The surface that this antibody Fv covered on the DUF371 domain-containing protein was made mostly of loops, with a small contribution from strands. It was rich in aspartate and glutamate, interspersed with arginines and a few nonpolar side chains. All structures and binding effects described here came from model predictions, and experiments might show something different.

Target sequence: MTLEEVVRAQGHENVSGEHASTLEVTSDDFLTPAGDCILAIEADRVPADFDEEFVKACQDANATITATIEADDQNVTVTGTGHPDLSFENDRSHVLRTSDYVDDRTVMVNADAAAGDVDRDLVDALADGSEATLTLSVEHSNE

Starting Fv: VH: EVQLQESGAELMKPGASVKISCKATGYTYSNDIVEWIKQRPGHSLEWIGEINQEYDKTYYNEKVKGKVTFTADASSNTAYMQLSSLTSEDSAVYYCARLDRRSIYWGQGTTLTVSS VL: DIELTQSPATLSVTPGDSVSLSCRASQSVKSSLHWYQQKSHESPRLLIKYASKLESGIPSRFSGSGSGTDFTLSINSVETEDFGVYFCQQAREYPLTFGGGTKLDIK

In silico complex, binder last:
Amino acid sequence: MTLEEVVRAQGHENVSGEHASTLEVTSDDFLTPAGDCILAIEADRVPADFDEEFVKACQDANATITATIEADDQNVTVTGTGHPDLSFENDRSHVLRTSDYVDDRTVMVNADAAAGDVDRDLVDALADGSEATLTLSVEHSNE
Amino acid sequence: EVQLQESGAELMKPGASVKISCKATGYTYSNDIVEWIKQRPGHSLEWIGEINQEYDKTYYNEKVKGKVTFTADASSNTAYMQLSSLTSEDSAVYYCARLDRRSIYWGQGTTLTVSS
Amino acid sequence: DIELTQSPATLSVTPGDSVSLSCRASQSVKSSLHWYQQKSHESPRLLIKYASKLESGIPSRFSGSGSGTDFTLSINSVETEDFGVYFCQQAREYPLTFGGGTKLDIK
Repeated sequence: MTLEEVVRAQGHENVSGEHASTLEVTSDDFLTPAGDCILAIEADRVPADFDEEFVKACQDANATITATIEADDQNVTVTGTGHPDLSFENDRSHVLRTSDYVDDRTVMVNADAAAGDVDRDLVDALADGSEATLTLSVEHSNE
Repeated sequence: EVQLQESGAELMKPGASVKISCKATGYTYSNDIVEWIKQRPGHSLEWIGEINQEYDKTYYNEKVKGKVTFTADASSNTAYMQLSSLTSEDSAVYYCARLDRRSIYWGQGTTLTVSS
Repeated sequence: DIELTQSPATLSVTPGDSVSLSCRASQSVKSSLHWYQQKSHESPRLLIKYASKLESGIPSRFSGSGSGTDFTLSINSVETEDFGVYFCQQAREYPLTFGGGTKLDIK
């Protein structure tokens, strides 16, 4: 069974996409030079906005979560897993982590890529301020 | 509502060290960037640096390297700036500021006076 | 370091006048420039972020424009509460830097 949540956001001139272990999409309307994990800002939805069925499916270490980020004909797909401790209570940001660390912003652990692994063509499109879409999908293998 | 409370005014002797605190209240699950800014009387604002608790990153203005150390205590939601080897040049008002979501919040300022 | 040069250093006006304050950067900061107001004995107050975005709660008589190296803060019909010092700040690259300020005085 596959469930999906869509988030619309914007790139920003300070997008660098250099962080080695995380990738973030935030509802903040700013991006400082230190935010090297952030690919998009002004997200229209946050983890706390997601449907209960989607959240419940993500709260399983056996679930496969896929994040697709699209801008200007470019995209990246990042795959990782769910985790029982994913709260989906944060009202600010979505964070993908290559580790298994969980805080209230975390929407994926064991991600196979971080911001620094994203194709520079996509990073460049985001740095030009292009509109962006984050699509999170979850597959629960024990359906 | 987020509010920043800095530690009170300090009167210090040259050569001493001081630790200024910046405590946030009204916060709900944010790992914010804390900026530190110096303002000497009659002068403009000078960026000292920042600490990002979420990503465990610290940046210092080159002009203050070796003078200043930032730390933070997530359990008390308090950031700290320590200034060492104080001189009269360190006499100033020190502000903390936090970037939170769509807002920037400023502390009330800590006046540091260094005199012999 | 990116230097920000503000002009004029002081601007004396009568309430009701409209004014423009200039901030010039030593190299392009694109749109990553903010404007602050600081009144005597107070913390700075953010007015405009990213060159032209009015901060919530700031009166609409304030506006910002510009990009790259040349930026302007405009105040239409200055009110008595607007007197104080105005700073620009770039947020494009570290170290973050502030301009020297423009003092807006009553004539």

Numbering ran sequentially along each chain and followed no antibody scheme. Binder residues are marked VH or VL, and all others belong to the target. Each mutant was made from the best design so far, called the parent, and compared with it.

The first mutant combined VH D100R and VL R92M. In CDR-H3, VH Asp100 had formed a salt bridge with target Arg92, while in CDR-L3, VL Arg92 had hydrogen bonded to Asn14 and the backbone of Glu13. Against the target, this form was predicted to perform on a par with the parent, and it was not kept. Both new side chains only grazed the target, and VL Tyr50 gained a hydrogen bond to His12. The lost bonds may have been worth little, or the new one may have offset them.

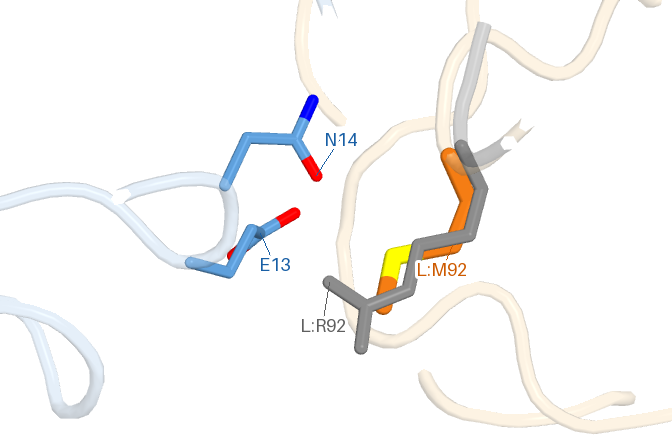
VL R92M beside Glu13 and Asn14, with the old side chain in gray, the new one in orange and target residues in blue. These views use one predicted model apiece and draw its polar contacts as dashes; the text follows the consensus of the predictions, so the two can differ.

VH R101Y replaced a CDR-H3 arginine that had lain against target Asp91 and Arg92, binding Asp91 through both a salt bridge and a hydrogen bond to its backbone. As a result, predicted affinity decreased, and the parent stayed. The mutant could not be placed reliably on the target. Tyrosine cannot form a salt bridge, so this particular parent probably lost a useful anchor.

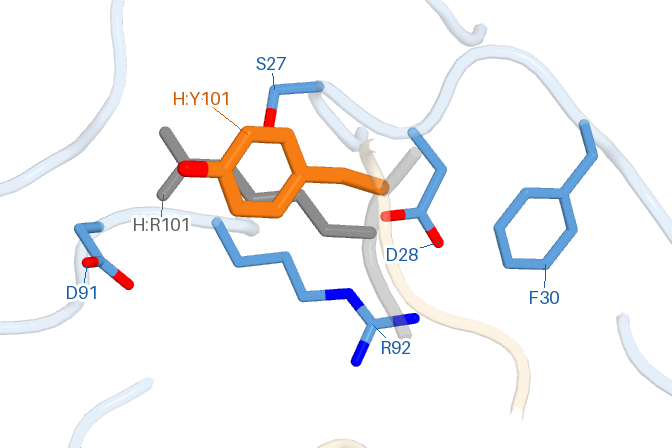
VH R101Y with target Ser27, Asp28, Phe30, Asp91 and Arg92.

VH R101L changed the same arginine, this time alongside VL K53R, at a CDR-L2 lysine that had paired with Glu42. In their presence, modelled binding appeared greatly diminished, and both were dropped. No dependable pose emerged. Leucine removed a charge whereas the VL mutation preserved one, making VH R101L the likelier cause, though neither was tested alone.

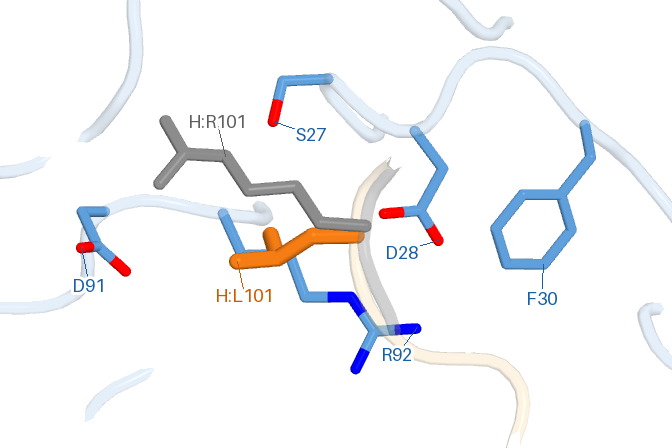
VH R101L with target Ser27, Asp28, Phe30, Asp91 and Arg92.

The next mutant carried VH Y29E, S30L, R101V and R102I. In CDR-H1, VH Tyr29 had rested on Asp104 and VH Ser30 had brushed target Arg92, while the two CDR-H3 arginines had paired with Asp91 and Asp29. Binding was expected to be severely compromised if these mutations were made, so none was kept. The complex was too uncertain to read. Removing two positive charges and adding a negative one plausibly suited this acidic surface poorly.

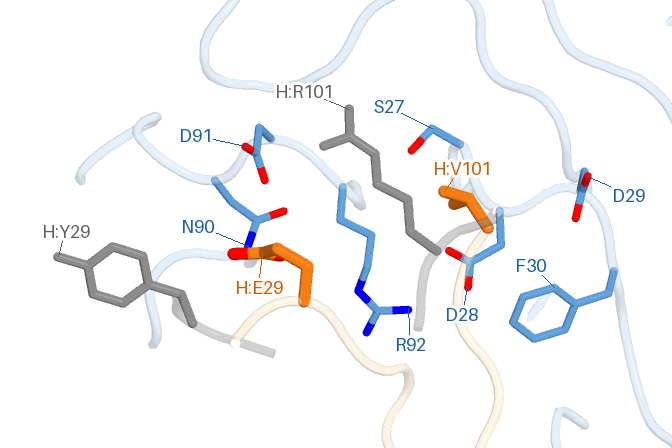
VH R101V and Y29E with target Ser27 to Phe30 and Asn90 to Arg92.

VH Y59I and D100W came together with VL K49H and Y50N. VH Tyr59 had contacted Ala34, and VH Asp100 and VL Lys49 had formed salt bridges with target Arg92 and Asp29, respectively. VL Tyr50 had lain against His12 and Phe30 and hydrogen bonded to the Leu31 backbone. The set impaired predicted binding and was discarded. Without a trustworthy pose, the loss of aromatic packing could not be separated from the loss of charge pairs.

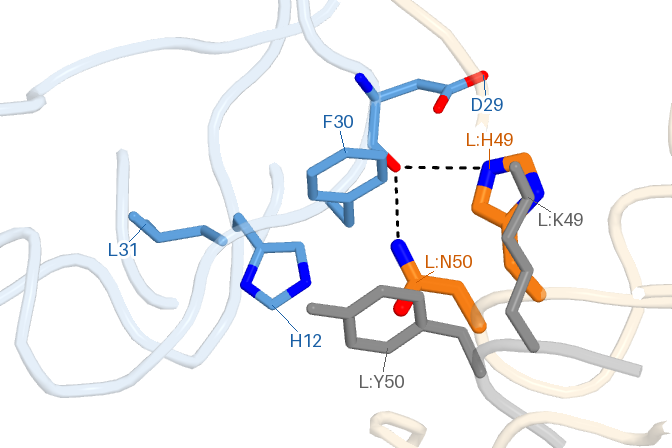
VL Y50N and K49H near target His12, Asp29, Phe30 and Leu31.

VH L99I moved the branch point of a CDR-H3 side chain that had packed against Phe30. Relative to the parent, computed affinity was neither raised nor lowered, and the leucine stayed. Isoleucine still met Phe30, and VH Ile104 and VL Lys49 joined it there. Either aliphatic shape seemed to suit the ring, and the added contacts brought no evident benefit.

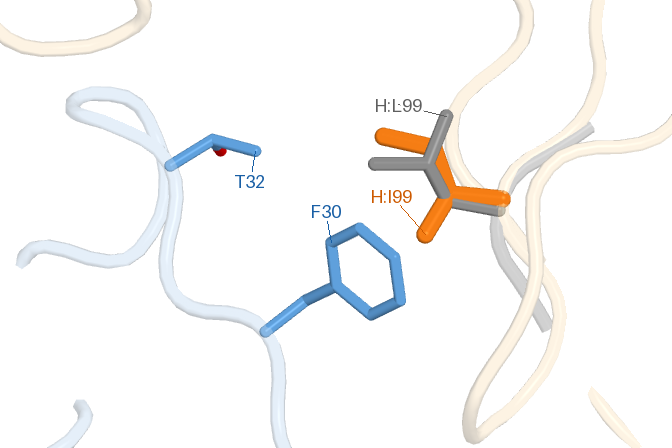
VH L99I beside target Phe30 and Thr32.

VH N31Y put an aromatic ring at a CDR-H1 position that had made no lasting contact. This form was predicted to perform better against the target, and it became the parent. The tyrosine itself only skimmed target Arg92, but VH Tyr29 gained a hydrogen bond to Asp91, and VH Tyr55 settled against Ala34 and Gly35. The benefit was therefore probably indirect, arising from how the neighboring loops sat.

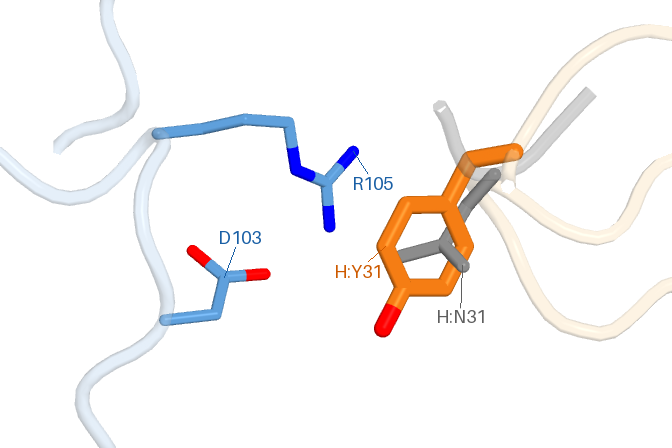
VH N31Y with target Asp103 and Arg105.

VH L99I was then paired with VH S103T, also in CDR-H3. The leucine had contacted Phe30, whereas the serine had lacked a steady partner. With the pair, predicted affinity increased, and both were carried forward. VH Ile99, VH Ile104 and VL Lys49 packed around Phe30, which VH Thr103 touched lightly. Meanwhile, VH Arg101 lost its hydrogen bond to the Asp91 backbone and came near the like charge of target Arg92. Since VH L99I alone had given similar packing without a gain, threonine may have helped shape the loop, although the parent had also changed in between.

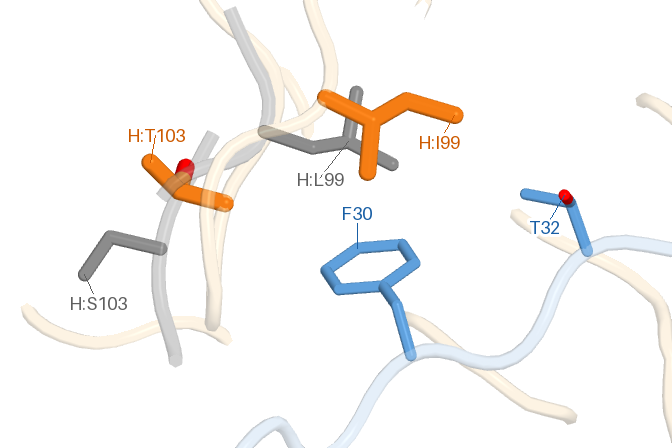
VH L99I and S103T beside target Phe30 and Thr32.

Another mutant joined VH R101Y to VL K30G, E55A and Y94W. VH Arg101 had paired with Asp91, pressed against target Asp28 and Arg92, and shared a backbone hydrogen bond with Asp29. VL Lys30 had contacted Glu13, VL Glu55 had held no steady contact, and VL Tyr94 had covered Pro33 and Ala34, bonding to the latter's backbone. In the presence of these mutations, modelled binding appeared enhanced, and all four entered the parent.

VH Tyr101 kept the backbone bond, VL Trp94 still covered Pro33 and Ala34 without the hydrogen bond, and VL Gly30 scarcely reached Glu13. Elsewhere, VH Tyr29 met Asn90, VH Glu54 gained a salt bridge to Arg97 while approaching Asp103, and VL Arg92 lost its bond to the Glu13 backbone. VH R101Y alone had been unfavorable earlier, so its companions or the intervening mutations probably made it acceptable.

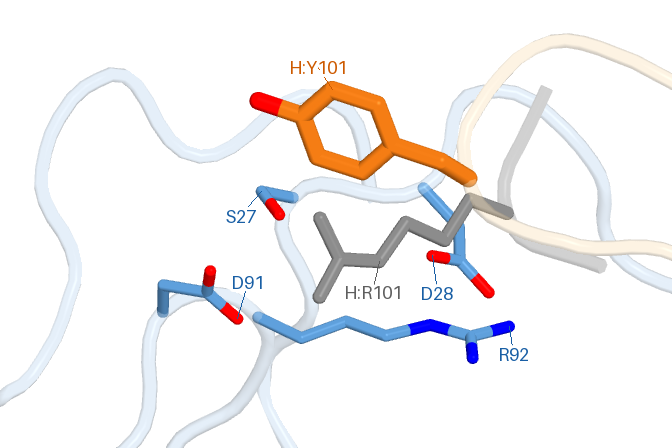
VH R101Y among target Ser27, Asp28, Asp91 and Arg92.

VH T28N and Y29D were tried with VL G30S and R92H. VH Tyr29 had packed against target Asn90 and Arg92 and hydrogen bonded to the former, and VL Arg92 had bonded to Asn14. The other two positions had made little or no contact. The prediction was that binding would be badly compromised, and the parent stood. No pose was reliable. Both mutants with an acid at VH position 29 had now fared poorly, hinting that the ring mattered, but each had carried other mutations.

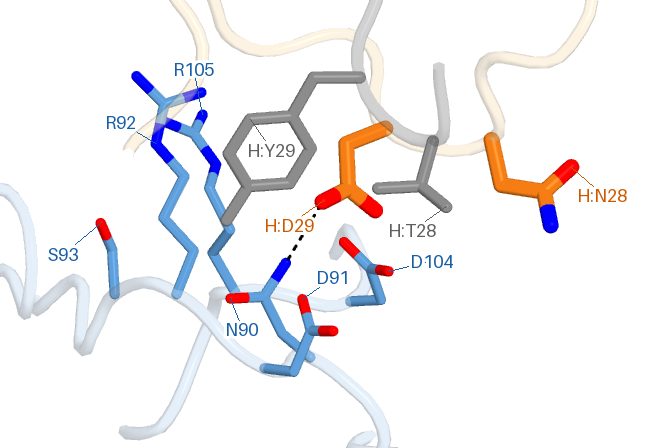
VH Y29D and T28N with target Asn90 to Ser93, Asp104 and Arg105.

VH E50R reversed the charge of a CDR-H2 residue that had only just reached Ala34. It sharply impaired predicted binding and was dropped. The mutant had no convincing pose, and so slight an original contact did not explain the loss. The longer, positive side chain may have disturbed the Fv's own loops.

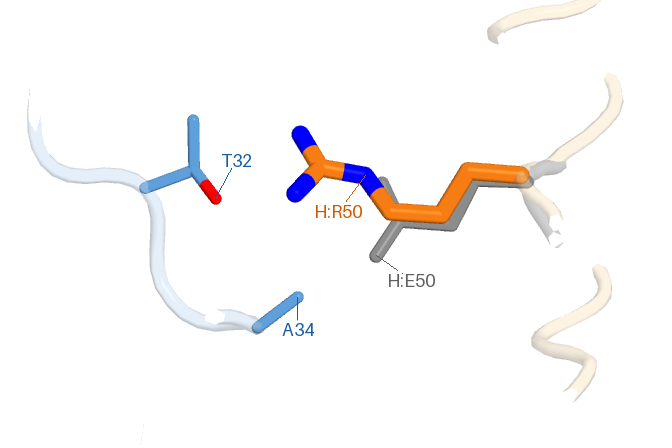
VH E50R laid onto the parent's pose, near target Thr32 and Ala34.

VL Y50W and A91T enlarged residues in CDR-L2 and CDR-L3. The tyrosine had contacted His12, Phe30 and the Leu31 backbone, and the alanine's backbone had bonded to Asn14. Relative to the parent, computed affinity was about level, and neither was adopted. Tryptophan kept His12 and Phe30, added Asp29 and moved the hydrogen bond to that residue's backbone. Threonine retained the Asn14 bond and reached Thr32, while VL Leu46 met Phe30. One large aromatic apparently could stand in for another.

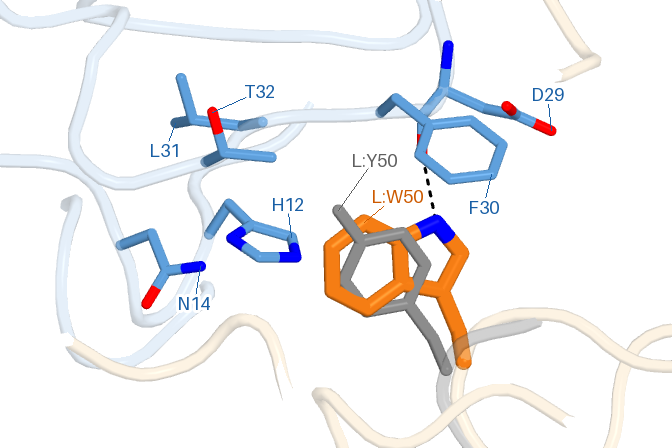
VL Y50W with target His12, Asn14 and Asp29 to Thr32.

VL Y50I exchanged that same tyrosine, spanning His12, Phe30 and Leu31, for a branched aliphatic residue. This form was predicted to perform far worse than the parent and was rejected. Isoleucine held Phe30 but lost His12 and the Leu31 hydrogen bond. Although VH Tyr101 gained Asp28, VH Tyr29 lost its packing against target Asn90 and Arg92, and VH Arg102 lost its bond to the Ser27 backbone. Hydrophobicity alone seemed insufficient at a site that suited a broad ring bearing a hydrogen bond donor.

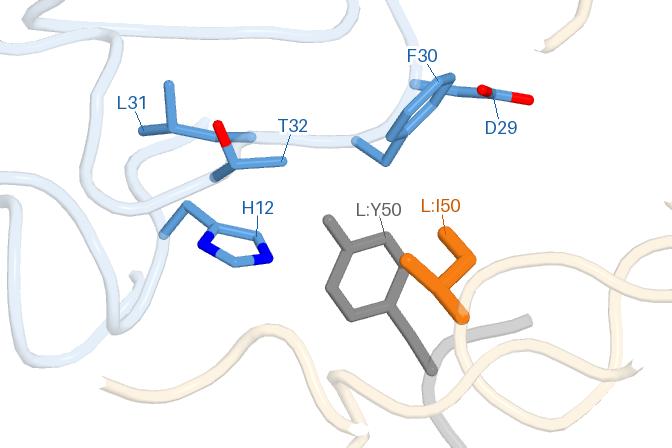
VL Y50I with target His12 and Asp29 to Thr32.

VH D32N neutralized a CDR-H1 aspartate that had formed a salt bridge with target Arg92. As a result, predicted affinity increased, and the mutant became the parent. The asparagine had no steady target contact, and VH Tyr29 lost its packing against Asn90, so the contacts did not explain the gain. Shedding a negative charge near an acidic surface, or the cost of desolvating it, may have outweighed the salt bridge.

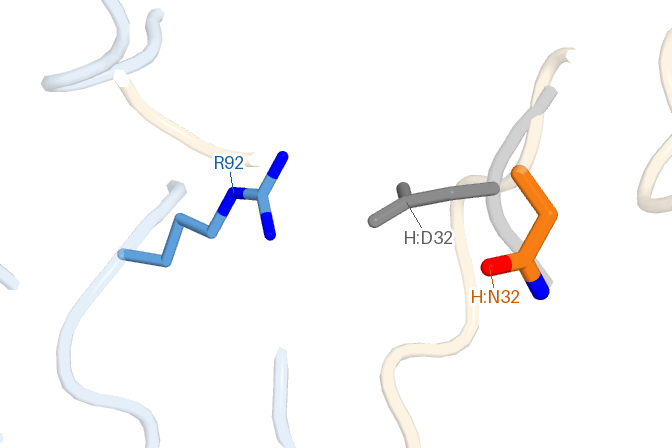
VH D32N beside target Arg92.

VH Y101R restored the original arginine where tyrosine had lain against target Ser27, Asp28 and Arg92. In its presence, modelled binding appeared unaffected, and the tyrosine stayed. Arginine recovered the salt bridge and hydrogen bond to Asp91, and VH Arg102 paired with Asp29. However, VH Arg101 also sat close to target Arg92, so attraction and repulsion may have roughly cancelled.

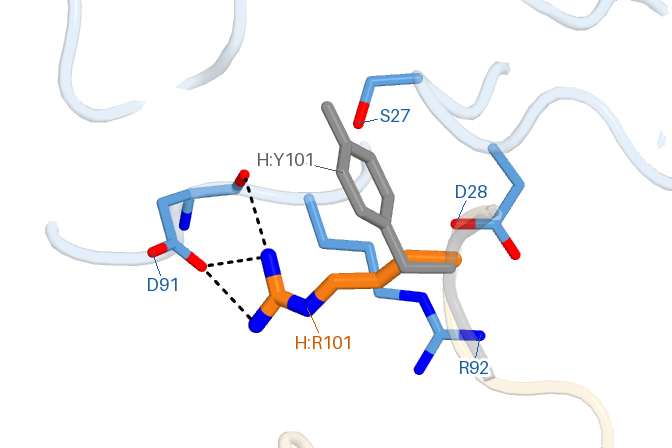
VH Y101R among target Ser27, Asp28, Asp91 and Arg92.

VH S30N was combined with VH E54Y. The serine had brushed Arg105, and the CDR-H2 glutamate had bridged Arg97 and Arg105 despite lying near Asp103. Binding was expected to be compromised by these mutations, and neither was kept. VH Asn30 made no lasting contact, while VH Tyr54 packed against Arg105 and hydrogen bonded to it and to Glu24. VL Ser32 gained a bond to Asn14, but VH Tyr55 lost one to Thr22 and VL Arg92 left Glu13. The neutral contacts probably did not repay the lost salt bridges.

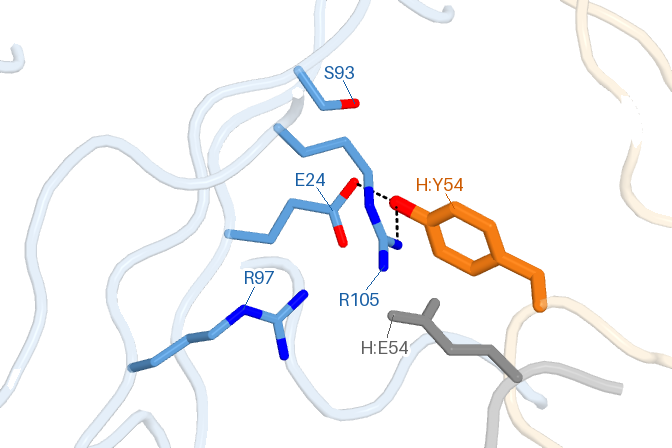
VH E54Y with target Glu24, Ser93, Arg97 and Arg105.

The best design overall carried VH N31Y, D32N, L99I, R101Y and S103T with VL K30G, E55A and Y94W. It was predicted to bind far better than the starting Fv, and its interface was modelled with confidence.

Final Fv: VH: EVQLQESGAELMKPGASVKISCKATGYTYSYNIVEWIKQRPGHSLEWIGEINQEYDKTYYNEKVKGKVTFTADASSNTAYMQLSSLTSEDSAVYYCARIDYRTIYWGQGTTLTVSS VL: DIELTQSPATLSVTPGDSVSLSCRASQSVGSSLHWYQQKSHESPRLLIKYASKLASGIPSRFSGSGSGTDFTLSINSVETEDFGVYFCQQAREWPLTFGGGTKLDIK

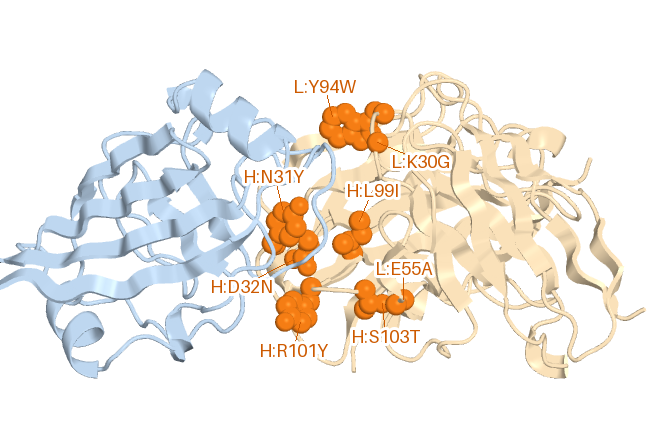
The whole final complex, with the target in pale blue, the binder in pale orange and side chains that differ from the start as orange spheres.

Taken together, the predictions favored a binder that enclosed target Phe30, using aliphatic side chains at VH positions 99 and 104 and a hydrogen bonding aromatic at VL position 50 that also reached His12. Around this center, the preferred design matched charges locally: VH Glu54 with Arg97 and Arg105, VH Lys57 with Asp36, VL Lys49 with Asp29, and VL Lys53 with Glu42. The backbone of the VL loops held Glu13 and Asn14, and an aromatic at VL position 94 covered Pro33 and Ala34. Most of these contacts were never tested singly.

Near target Asp91 and Arg92, the predictions favored tyrosines at VH positions 29 and 31 and asparagine over aspartate at VH position 32. VH position 101 preferred arginine in the starting Fv but accepted tyrosine equally in the final one. The clearest things to avoid were isoleucine at VL position 50 and arginine at VH position 50, followed, on evidence from combined mutations only, by an acid at VH position 29 or an aliphatic side chain at VH position 101.